Substitutions in a minibinder against a DUF722 domain-containing protein

Our target was a DUF722 domain-containing protein from Eubacteriales, possibly a single domain of it, with this sequence: MINEEVKEIEKALYKYSEISTKINFINKEIEILKNEYEGCRGITYNEKESATNKFNSSVENEVIYRERELLRLNRELNRVNRFKNIMELCINNLYGADKRVIELRYLTKEKLTWNQIATRVSYSEDYCRKNIRARAINKIIIFLKNSNLNIYKYI

The starting binder, 93 residues long, was this: SSELLPPLSSLYNMPKALKNSNLSPKAVVKEISDYLDDDIKGAKKGPKKNLKLLKKLFKKYAKEAKKKGGTKSDYLKAFKKALKEAIKEAKAN

Co-folded model of the target and the binder:
């Protein structure tokens, strides 16, 4: 097991713990842009111009900007959702103490210390930190390799 | 109840995870046995007894499951039965 792979999985686990908040934020930004489009204030400008008027170009630029931002946000949302789905497959491939230690260390809002985890799961602190963590992360690494899933493109 | 037995209670999700795996029936039995051996090494004294009982019960029911057809499903049902019984015994103590 390569130390860099372990670090990348740990980074992914921490990122996953915040993923629902990020998705909610992106969805709210999309809704704001959609509502701004519907509520876009074309004061009196839109109704008067018919040609190369600089004012009409300004309105067109606002629409183009808003559509480009919606596309960017939707692409980001898709990317974040793909990451979420991959991580959920990894986590659901875990069981027993492996899953419990990963949840308590990386996935809950209050990440527990190794001493706190050891108390909760009835293993020694060293066994949780060294043996269970390594076993759990190795299962994730193997799962990703066997499934031909590439997670670092989504980090 | 289940909070007093974290090593055992955390294993409830093992059958679903192994069912979804590509492991053969024999590989499932080996994985369960190897996993329990590892956990027994790391468990505190009280939970260690519970895990040893689970391993003993699983060996018994896996032998019966082999006679019944030895499918992956048979072995996972054997593990579920062993786990429920081990939890029941642990609660009685």
């Amino acid at each position: 097991m390569i130390n860099e792979e372990v670090k990348e999985i740990e980074k992914a686990l921490y990122k996953y713990s915040e993923i629902s908040t990020k998705i909610n934020f992106i969805n709210k930004e999309i809704e704001i842009l959609k509502n701004e489009y519907e509520g876009c204030r074309g004061i009196t400008y839109n109704e008067k111009e018919s040609a190369t008027n600089k004012f009409n170009s300004s309105v067109e630029n606002e629409v183009i900007y808003r559509e480009r931002e919606l596309l960017r946000l939707n692409r980001e949302l898709n990317r974040v959702n793909r990451f979420k789905n991959i991580m959920e497959l990894c986590i659901n491939n875990l069981y027993g103490a492996d899953k419990r230690v990963i949840e308590l260390r990386y996935l809950t809002k209050e990440k527990l210390t190794w001493n706190q985890i050891a108390t909760r799961v009835s293993y020694s602190e060293d066994y949780c930190r060294k043996n269970i963590r390594a076993r759990a992360i190795n299962k994730i690494i193997i799962f990703l390799k066997n499934s031909n899933l590439n997670i670092y493109k989504y980090i | 109840s289940s909070e007093l037995l974290p090593p055992l209670s955390s294993l409830y999700n093992m059958p679903k995870a192994l069912k979804n795996s590509n492991l053969s029936p024999k590989a499932v039995v080996k994985e369960i046995s190897d996993y329990l051996d590892d956990d027994i090494k790391g468990a505190k004294k009280g939970p260690k007894k519970n895990l040893k009982l689970l391993k003993k019960l699983f060996k018994k029911y896996a032998k019966e499951a082999k006679k019944k057809g030895g499918t992956k499903s048979d072995y996972l049902k054997a593990f579920k039965k062993a786990l429920k019984e081990a939890i029941k015994e642990a609660k009685a103590n």

All the structures and binding effects that follow were predicted by computation, and none was measured.

The first design changed the binder's Ala43 to Tyr. This alanine sat in the loop after the second helix, against the target's Tyr123. The variant was predicted to engage the target far less strongly than the starting binder, our initial working design. It could not be placed on the target with confidence, so we can only infer that a spot suited to a methyl group had no room for a ring.

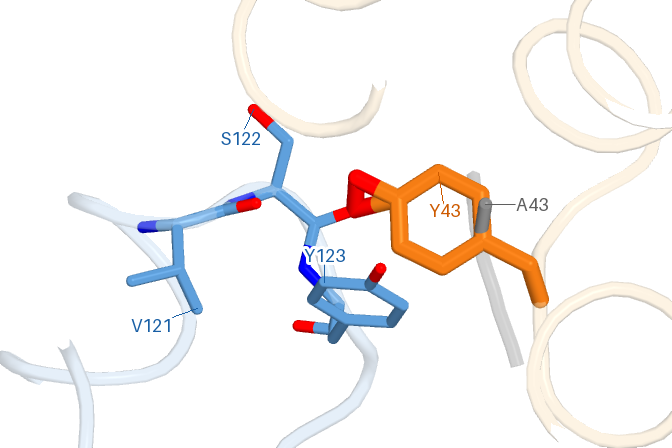
Ala43 to Tyr near the target's Val121, Ser122 and Tyr123, with the old side chain gray, the new one orange and target residues blue. In every panel, a dashed line is a polar contact in that particular model; the text counts only contacts that most of the models share.

Next came Tyr35 to Trp, in the second helix. The tyrosine lay against the target's Tyr95, Asp98 and Arg135, and hydrogen-bonded to Asp98, Arg135 and the backbone of Tyr95, Ala97 and Asp98. Following the substitution, the complex showed impaired binding in the prediction. No reliable pose emerged, but the larger indole may have been hard to fit into so polar a site.

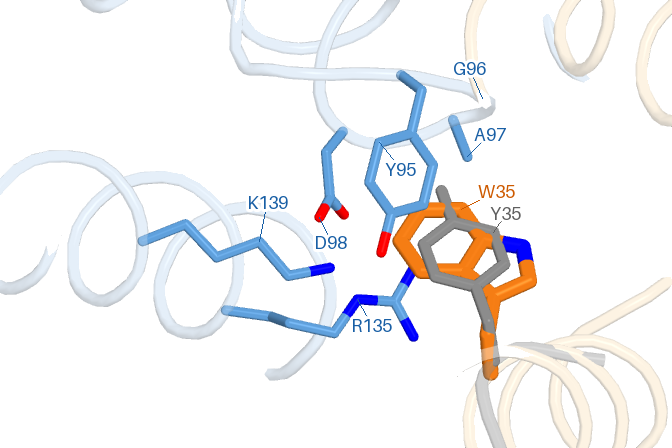
Tyr35 to Trp among target residues including Tyr95, Asp98 and Arg135.

The third design combined Ser10 to Gln, Ala17 to Leu and Lys44 to Tyr. In the first helix, Ser10 rested on the target's Gly96, their backbones hydrogen-bonded, and Ala17 touched its Tyr95. In the loop, Lys44 lay along the target's Ser122 and Tyr123, with a backbone bond to Ser122. Given these substitutions, the variant was expected to fall far short of the working design. Its placement was uncertain. Each side chain had grown bulkier, so crowding was plausible, but no single change could be blamed.

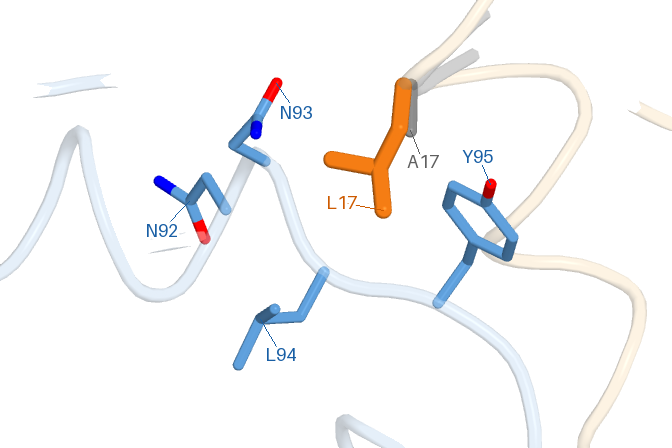
Ala17 to Leu, laid onto the earlier design's pose, beside the target's Asn92, Asn93, Leu94 and Tyr95.

Then we had Gly42 to Ala, at the end of the second helix, where the glycine only grazed the target's Tyr123, Ser124 and Tyr127. If this substitution were made, the model suggested, binding would be about the same. The new methyl met the target's Tyr127, and the binder's Asp39 gained a hydrogen bond to that residue, while Lys44 stopped packing against the target's Ser122. Gains and losses may have cancelled, and the glycine stayed.

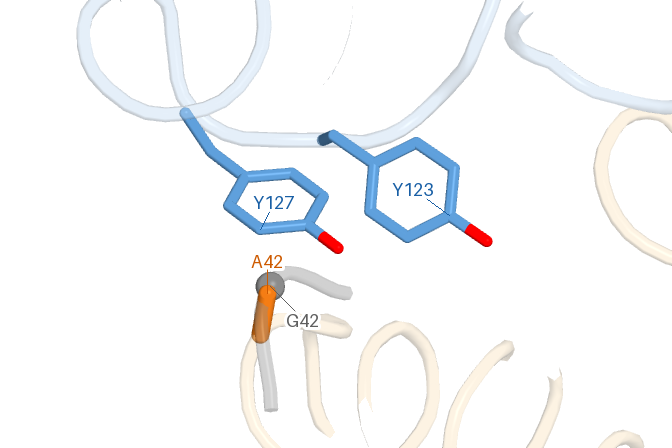
Gly42 to Ala beside the target's Tyr123 and Tyr127.

The following design brought together Asn13 to Gly, Tyr35 to Leu and Ala43 to Met. Asn13, in the first helix, leaned on the target's Tyr95 and hydrogen-bonded to the backbone of its Gly96. Tyr35 held its polar network around the target's Asp98, and Ala43 touched the target's Tyr123. This variant engaged the target far less strongly than the working design, according to the prediction. There was no trustworthy structure to inspect. A more flexible helix, a greasy group in a polar site or a crowded loop could each have contributed.

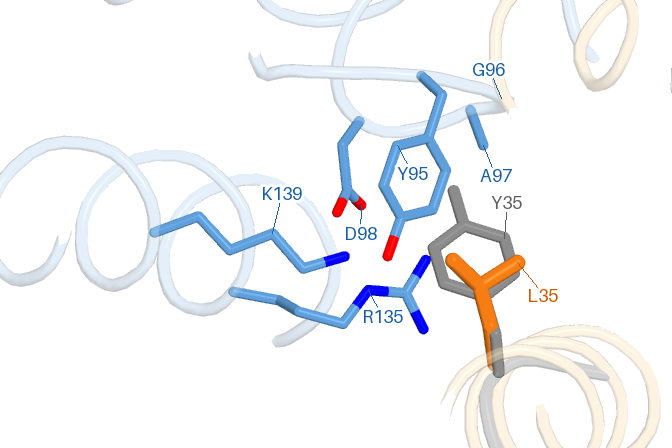
Tyr35 to Leu, laid onto the earlier design's pose, near the target's Tyr95, Asp98 and Arg135.

Asn13 to Phe changed only that asparagine, with its contacts to the target's Tyr95 and Gly96. Following this substitution, modelled binding was impaired. The pose was again unsettled. Phenylalanine has no side-chain group to bond with the target's backbone, and a ring near Tyr95 was apparently no replacement.

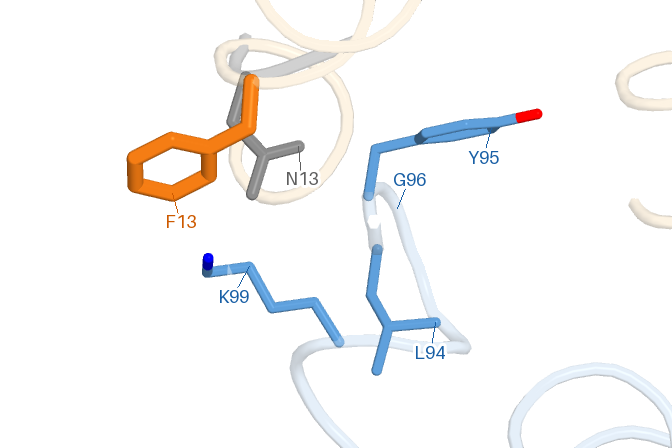
Asn13 to Phe beside the target's Leu94, Tyr95, Gly96 and Lys99.

Now consider Pro6 to Ala, early in the first helix, where the proline sat against the target's Val121. Given this substitution, the variant was expected to surpass the working design by a wide margin. Alanine kept the Val121 contact, and the gains appeared elsewhere: the binder's Asp39 formed backbone and side-chain hydrogen bonds with the target's Tyr127, and its Gly42 formed a backbone bond with the target's Ser124. Removing the rigid ring may have let the whole binder settle more closely. This became the working design.

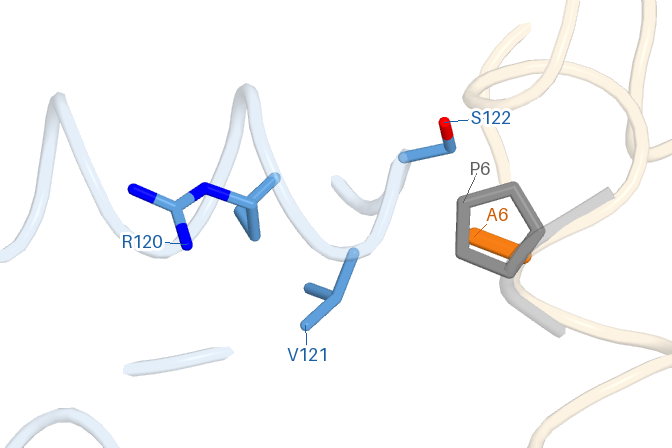
Pro6 to Ala near the target's Arg120, Val121 and Ser122.

On that background came Asp39 to Trp, in the second helix. The aspartate lay against the target's Tyr123, hydrogen-bonded to Tyr123 and Tyr127, and formed a salt bridge with Arg135. If this change were made, predicted binding would be severely compromised. The model found no convincing arrangement. A compact carboxylate suits a site lined by hydroxyls and a positive charge, and a bulky, neutral indole probably could not serve there.

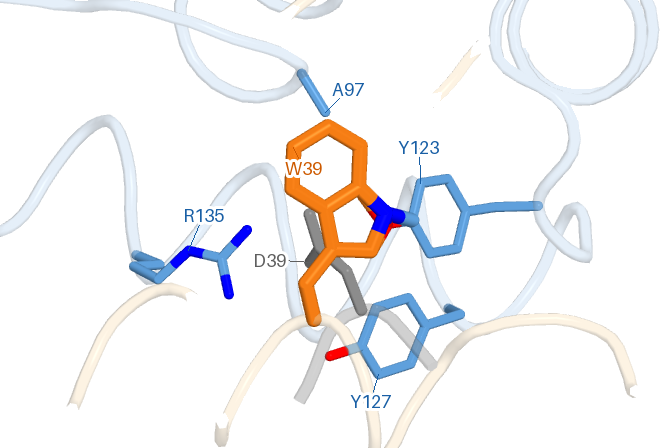
Asp39 to Trp among the target's Ala97, Tyr123, Tyr127 and Arg135.

Leu11 to Gly altered a first-helix residue that, in the working design, only brushed the target's Gly96. The glycine variant was computed to engage the target far less strongly. It gave no dependable pose, and so faint a contact hardly explained the drop. Perhaps leucine supported the binder's own fold, while glycine loosened the helix.

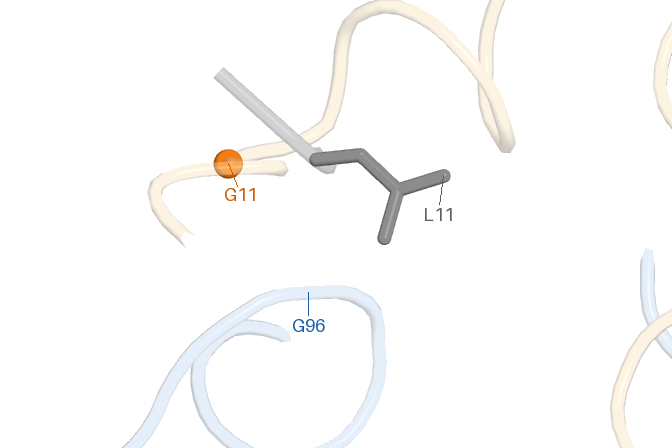
Leu11 to Gly, laid onto the earlier design's pose, near the target's Gly96.

Over in the third helix, Pro47 to Ser replaced a ring that rested on the target's Ser122. Following the substitution, the complex showed weaker predicted binding. Serine scarcely reached Ser122, and the backbone bonds from the binder's Gly42 and Lys44 to the target's Ser124 and Ser122 disappeared. That suggested serine had unsettled the neighboring loop.

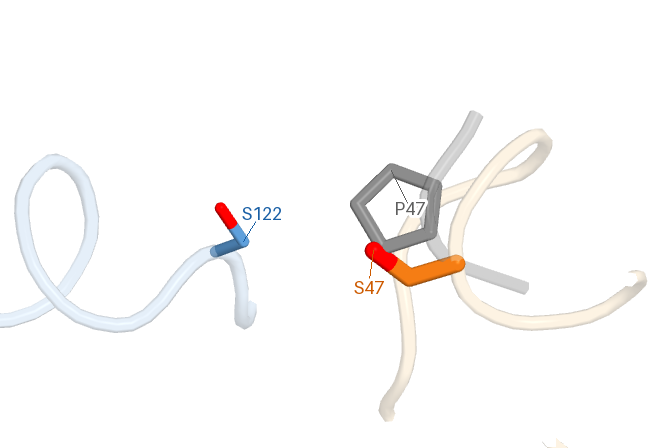
Pro47 to Ser beside the target's Ser122.

Within that loop, the next design was Lys44 to Asp. The lysine lay across the target's Ser122 and Tyr123 and shared a backbone hydrogen bond with Ser122. Given aspartate here, the variant was expected to fall short of the working design. The Ser122 contacts survived, but the packing on Tyr123 did not. Lysine's long hydrocarbon stem probably covered a ring that aspartate could not, although the reversed charge may also have mattered.

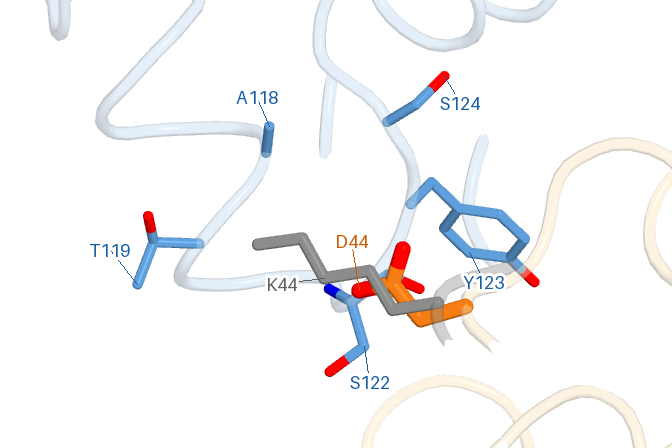
Lys44 to Asp near target residues including Ser122, Tyr123 and Ser124.

Back in the first helix, Leu18 to Trp changed a residue nestled against the target's Tyr95. Were it made, the model indicated, binding would be badly compromised. The complex could not be modelled with confidence. Leucine already gave that ring a nonpolar partner, and tryptophan was probably too large for the space.

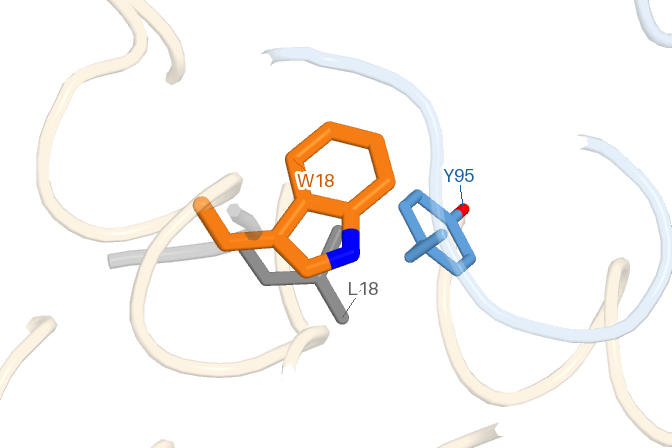
Leu18 to Trp beside the target's Tyr95.

Next door was Ala17 to Val, at another position touching the target's Tyr95. The valine variant was predicted to engage the target more strongly than the working design did. It held on to Tyr95 and also reached the target's Asn93, so a modest increase in size seemed to fill available space. The longer leucine had appeared here only alongside other changes, leaving the size limit unknown. Val17 joined Ala6 in the working design.

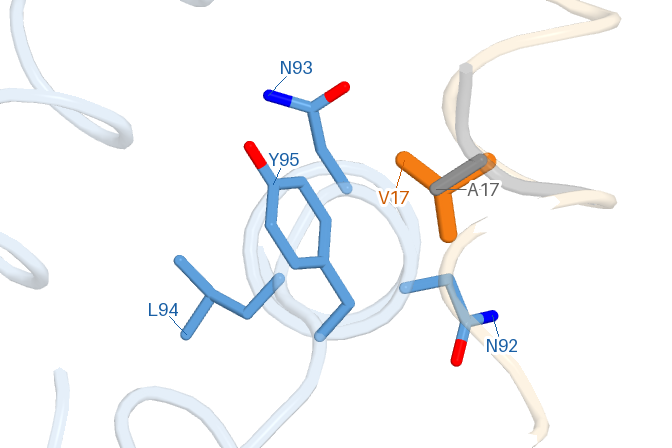
Ala17 to Val beside the target's Asn92, Asn93, Leu94 and Tyr95.

Then came Tyr35 to Asn, at the residue bonded to the target's Asp98, Arg135 and nearby backbone. Following this substitution, computed binding was essentially unchanged. Asparagine lost those bonds and only skimmed the target's Tyr95, Arg135 and Lys139, so the contacts did not explain the result. Perhaps the tyrosine's network was dispensable, and the earlier trouble with tryptophan came from bulk. The working design kept Tyr35.

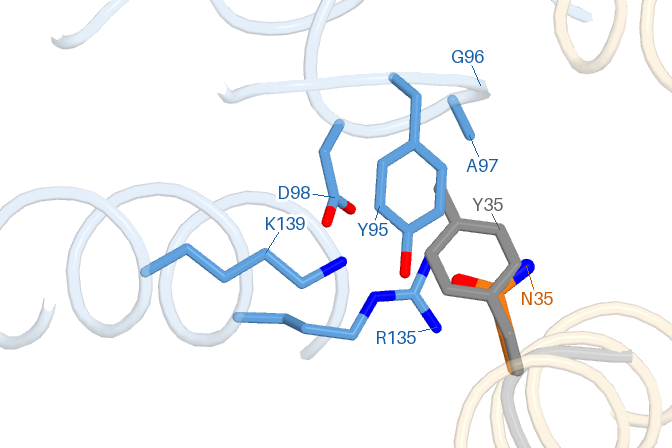
Tyr35 to Asn among target residues including Tyr95, Asp98, Arg135 and Lys139.

Ser10 to Gly altered the residue that sat on the target's Gly96 and bonded to its backbone. Given glycine, the variant was expected to fall far short of the working design. The backbone bond persisted, but the packing was gone. The binder's Leu18 also lost contact with the target's Tyr95, and Tyr35 lost its bonds to the target's Asp98. A small side chain here probably both steadied the helix and seated it on the target.

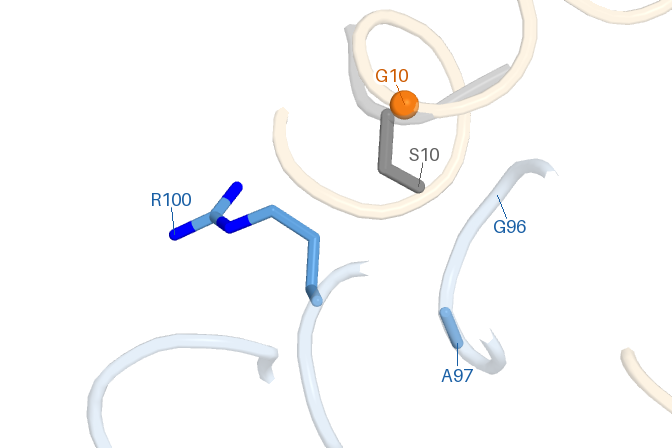
Ser10 to Gly near the target's Gly96, Ala97 and Arg100.

Another design combined Ser10 to Ala, Tyr12 to Gln and Pro47 to Ala. Ser10 lay on the target's Gly96, Tyr12 in the same helix had no lasting target contact, and Pro47 rested on the target's Ser122. If these substitutions were made, binding would probably be improved, by the model's account. Ala10 preserved both the packing and the backbone bond, Gln12 stayed clear of the target, and Ala47 barely met Ser122. Alanine favors helices more than serine does, which might have helped at either position, and light contact at 47 was evidently tolerable in this combination. No substitution could be credited separately, and all three entered the working design.

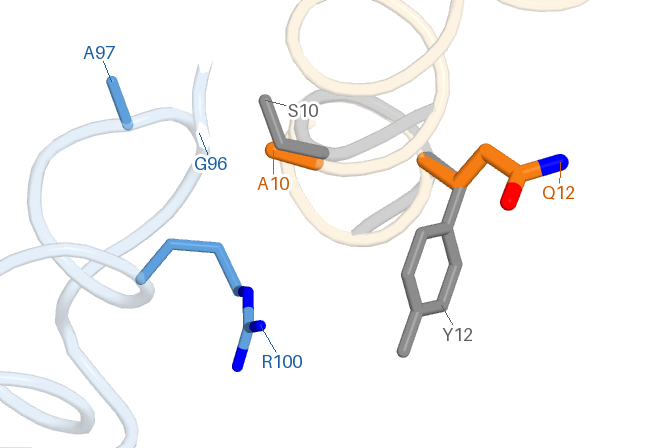
Ser10 to Ala and Tyr12 to Gln, with the target's Gly96, Ala97 and Arg100.

Next, Leu4 to Asn, Lys16 to Glu and Tyr35 to Asn came together. In the first helix, Leu4 grazed the target's Ser122 and Lys16 made no steady contact. Tyr35 had its usual network and now also touched the target's Gly96. This variant was predicted to engage the target about as strongly as the working design. Asn4 remained marginal, Glu16 remained out of contact, and Asn35 gave up the network. The peripheral changes probably mattered little, though compensation was possible. None was carried forward.

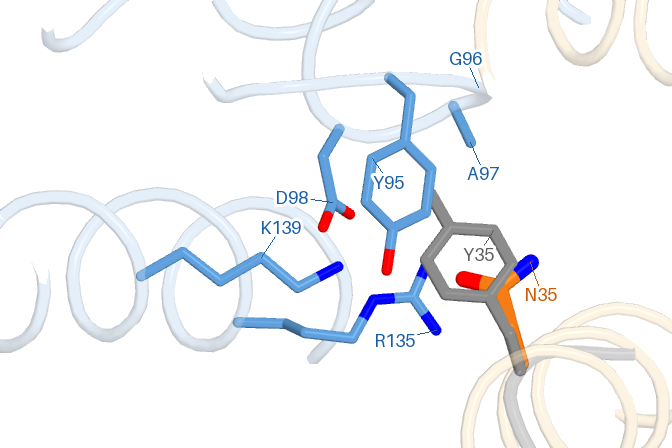
Tyr35 to Asn near the target's Tyr95, Gly96, Asp98 and Arg135.

Tyr35 to Asn was also made alone on this working design, replacing the ring bonded around the target's Asp98 and Arg135. Following the substitution, the complex showed much the same predicted binding. Asparagine again made only glancing contact with the target's Tyr95, Arg135 and Lys139, reinforcing the inference that this well-connected tyrosine was not essential. The working design stayed as it was.

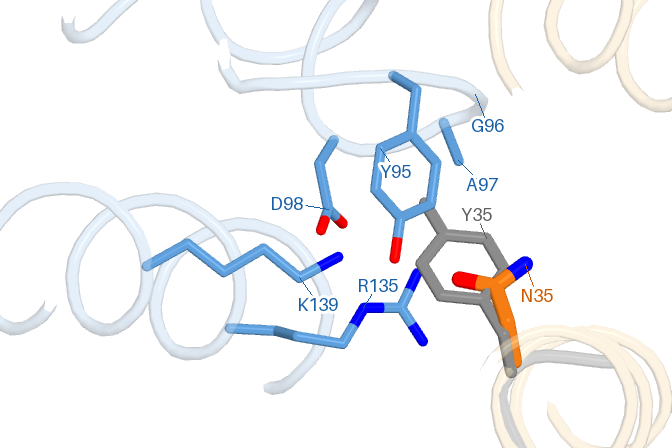
Tyr35 to Asn beside the target's Tyr95, Gly96, Ala97, Asp98, Arg135 and Lys139.

The best design overall therefore carried Pro6 to Ala, Ser10 to Ala, Tyr12 to Gln, Ala17 to Val and Pro47 to Ala. It had a confidently modelled interface and was predicted to bind far better than the starting binder. Its sequence was: SSELLAPLSALQNMPKVLKNSNLSPKAVVKEISDYLDDDIKGAKKGAKKNLKLLKKLFKKYAKEAKKKGGTKSDYLKAFKKALKEAIKEAKAN

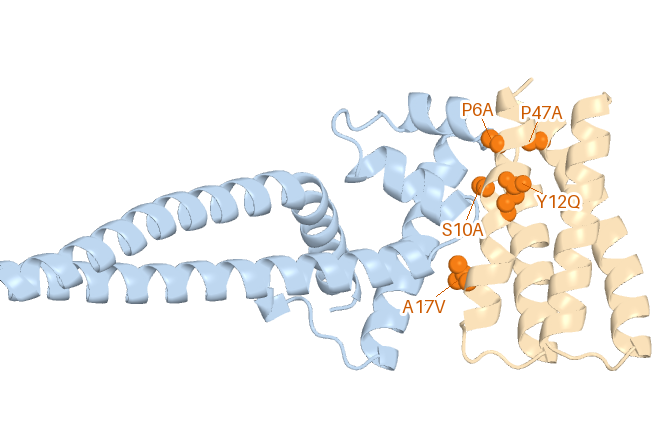
The whole final complex, with the target pale blue, the binder pale orange and the side chains that differ from the start as orange spheres.

So what did this target want? Around its Tyr95 and Gly96, the predictions favored a close-fitting first helix on the binder: a small side chain at 10, asparagine at 13 to bond with the target's backbone, and moderate nonpolar residues such as Val17 and Leu18, with Leu11 retained alongside. The binder's Met14 and Glu31 also met Tyr95, and Glu31 paired with the target's Lys139, but neither position was varied.

Along the target's Val121 to Tyr127, the predictions favored alanine over proline at binder position 6, a small residue at 43 and the long lysine at 44. They also favored aspartate at 39, placed to reach the target's Tyr123, Tyr127 and Arg135. Position 35 accepted tyrosine or asparagine, despite their very different contacts. The things to avoid, on these predictions, were large aromatic replacements at 13, 18, 35, 39 and 43, glycine at 10 or 11, aspartate at 44 and serine at 47.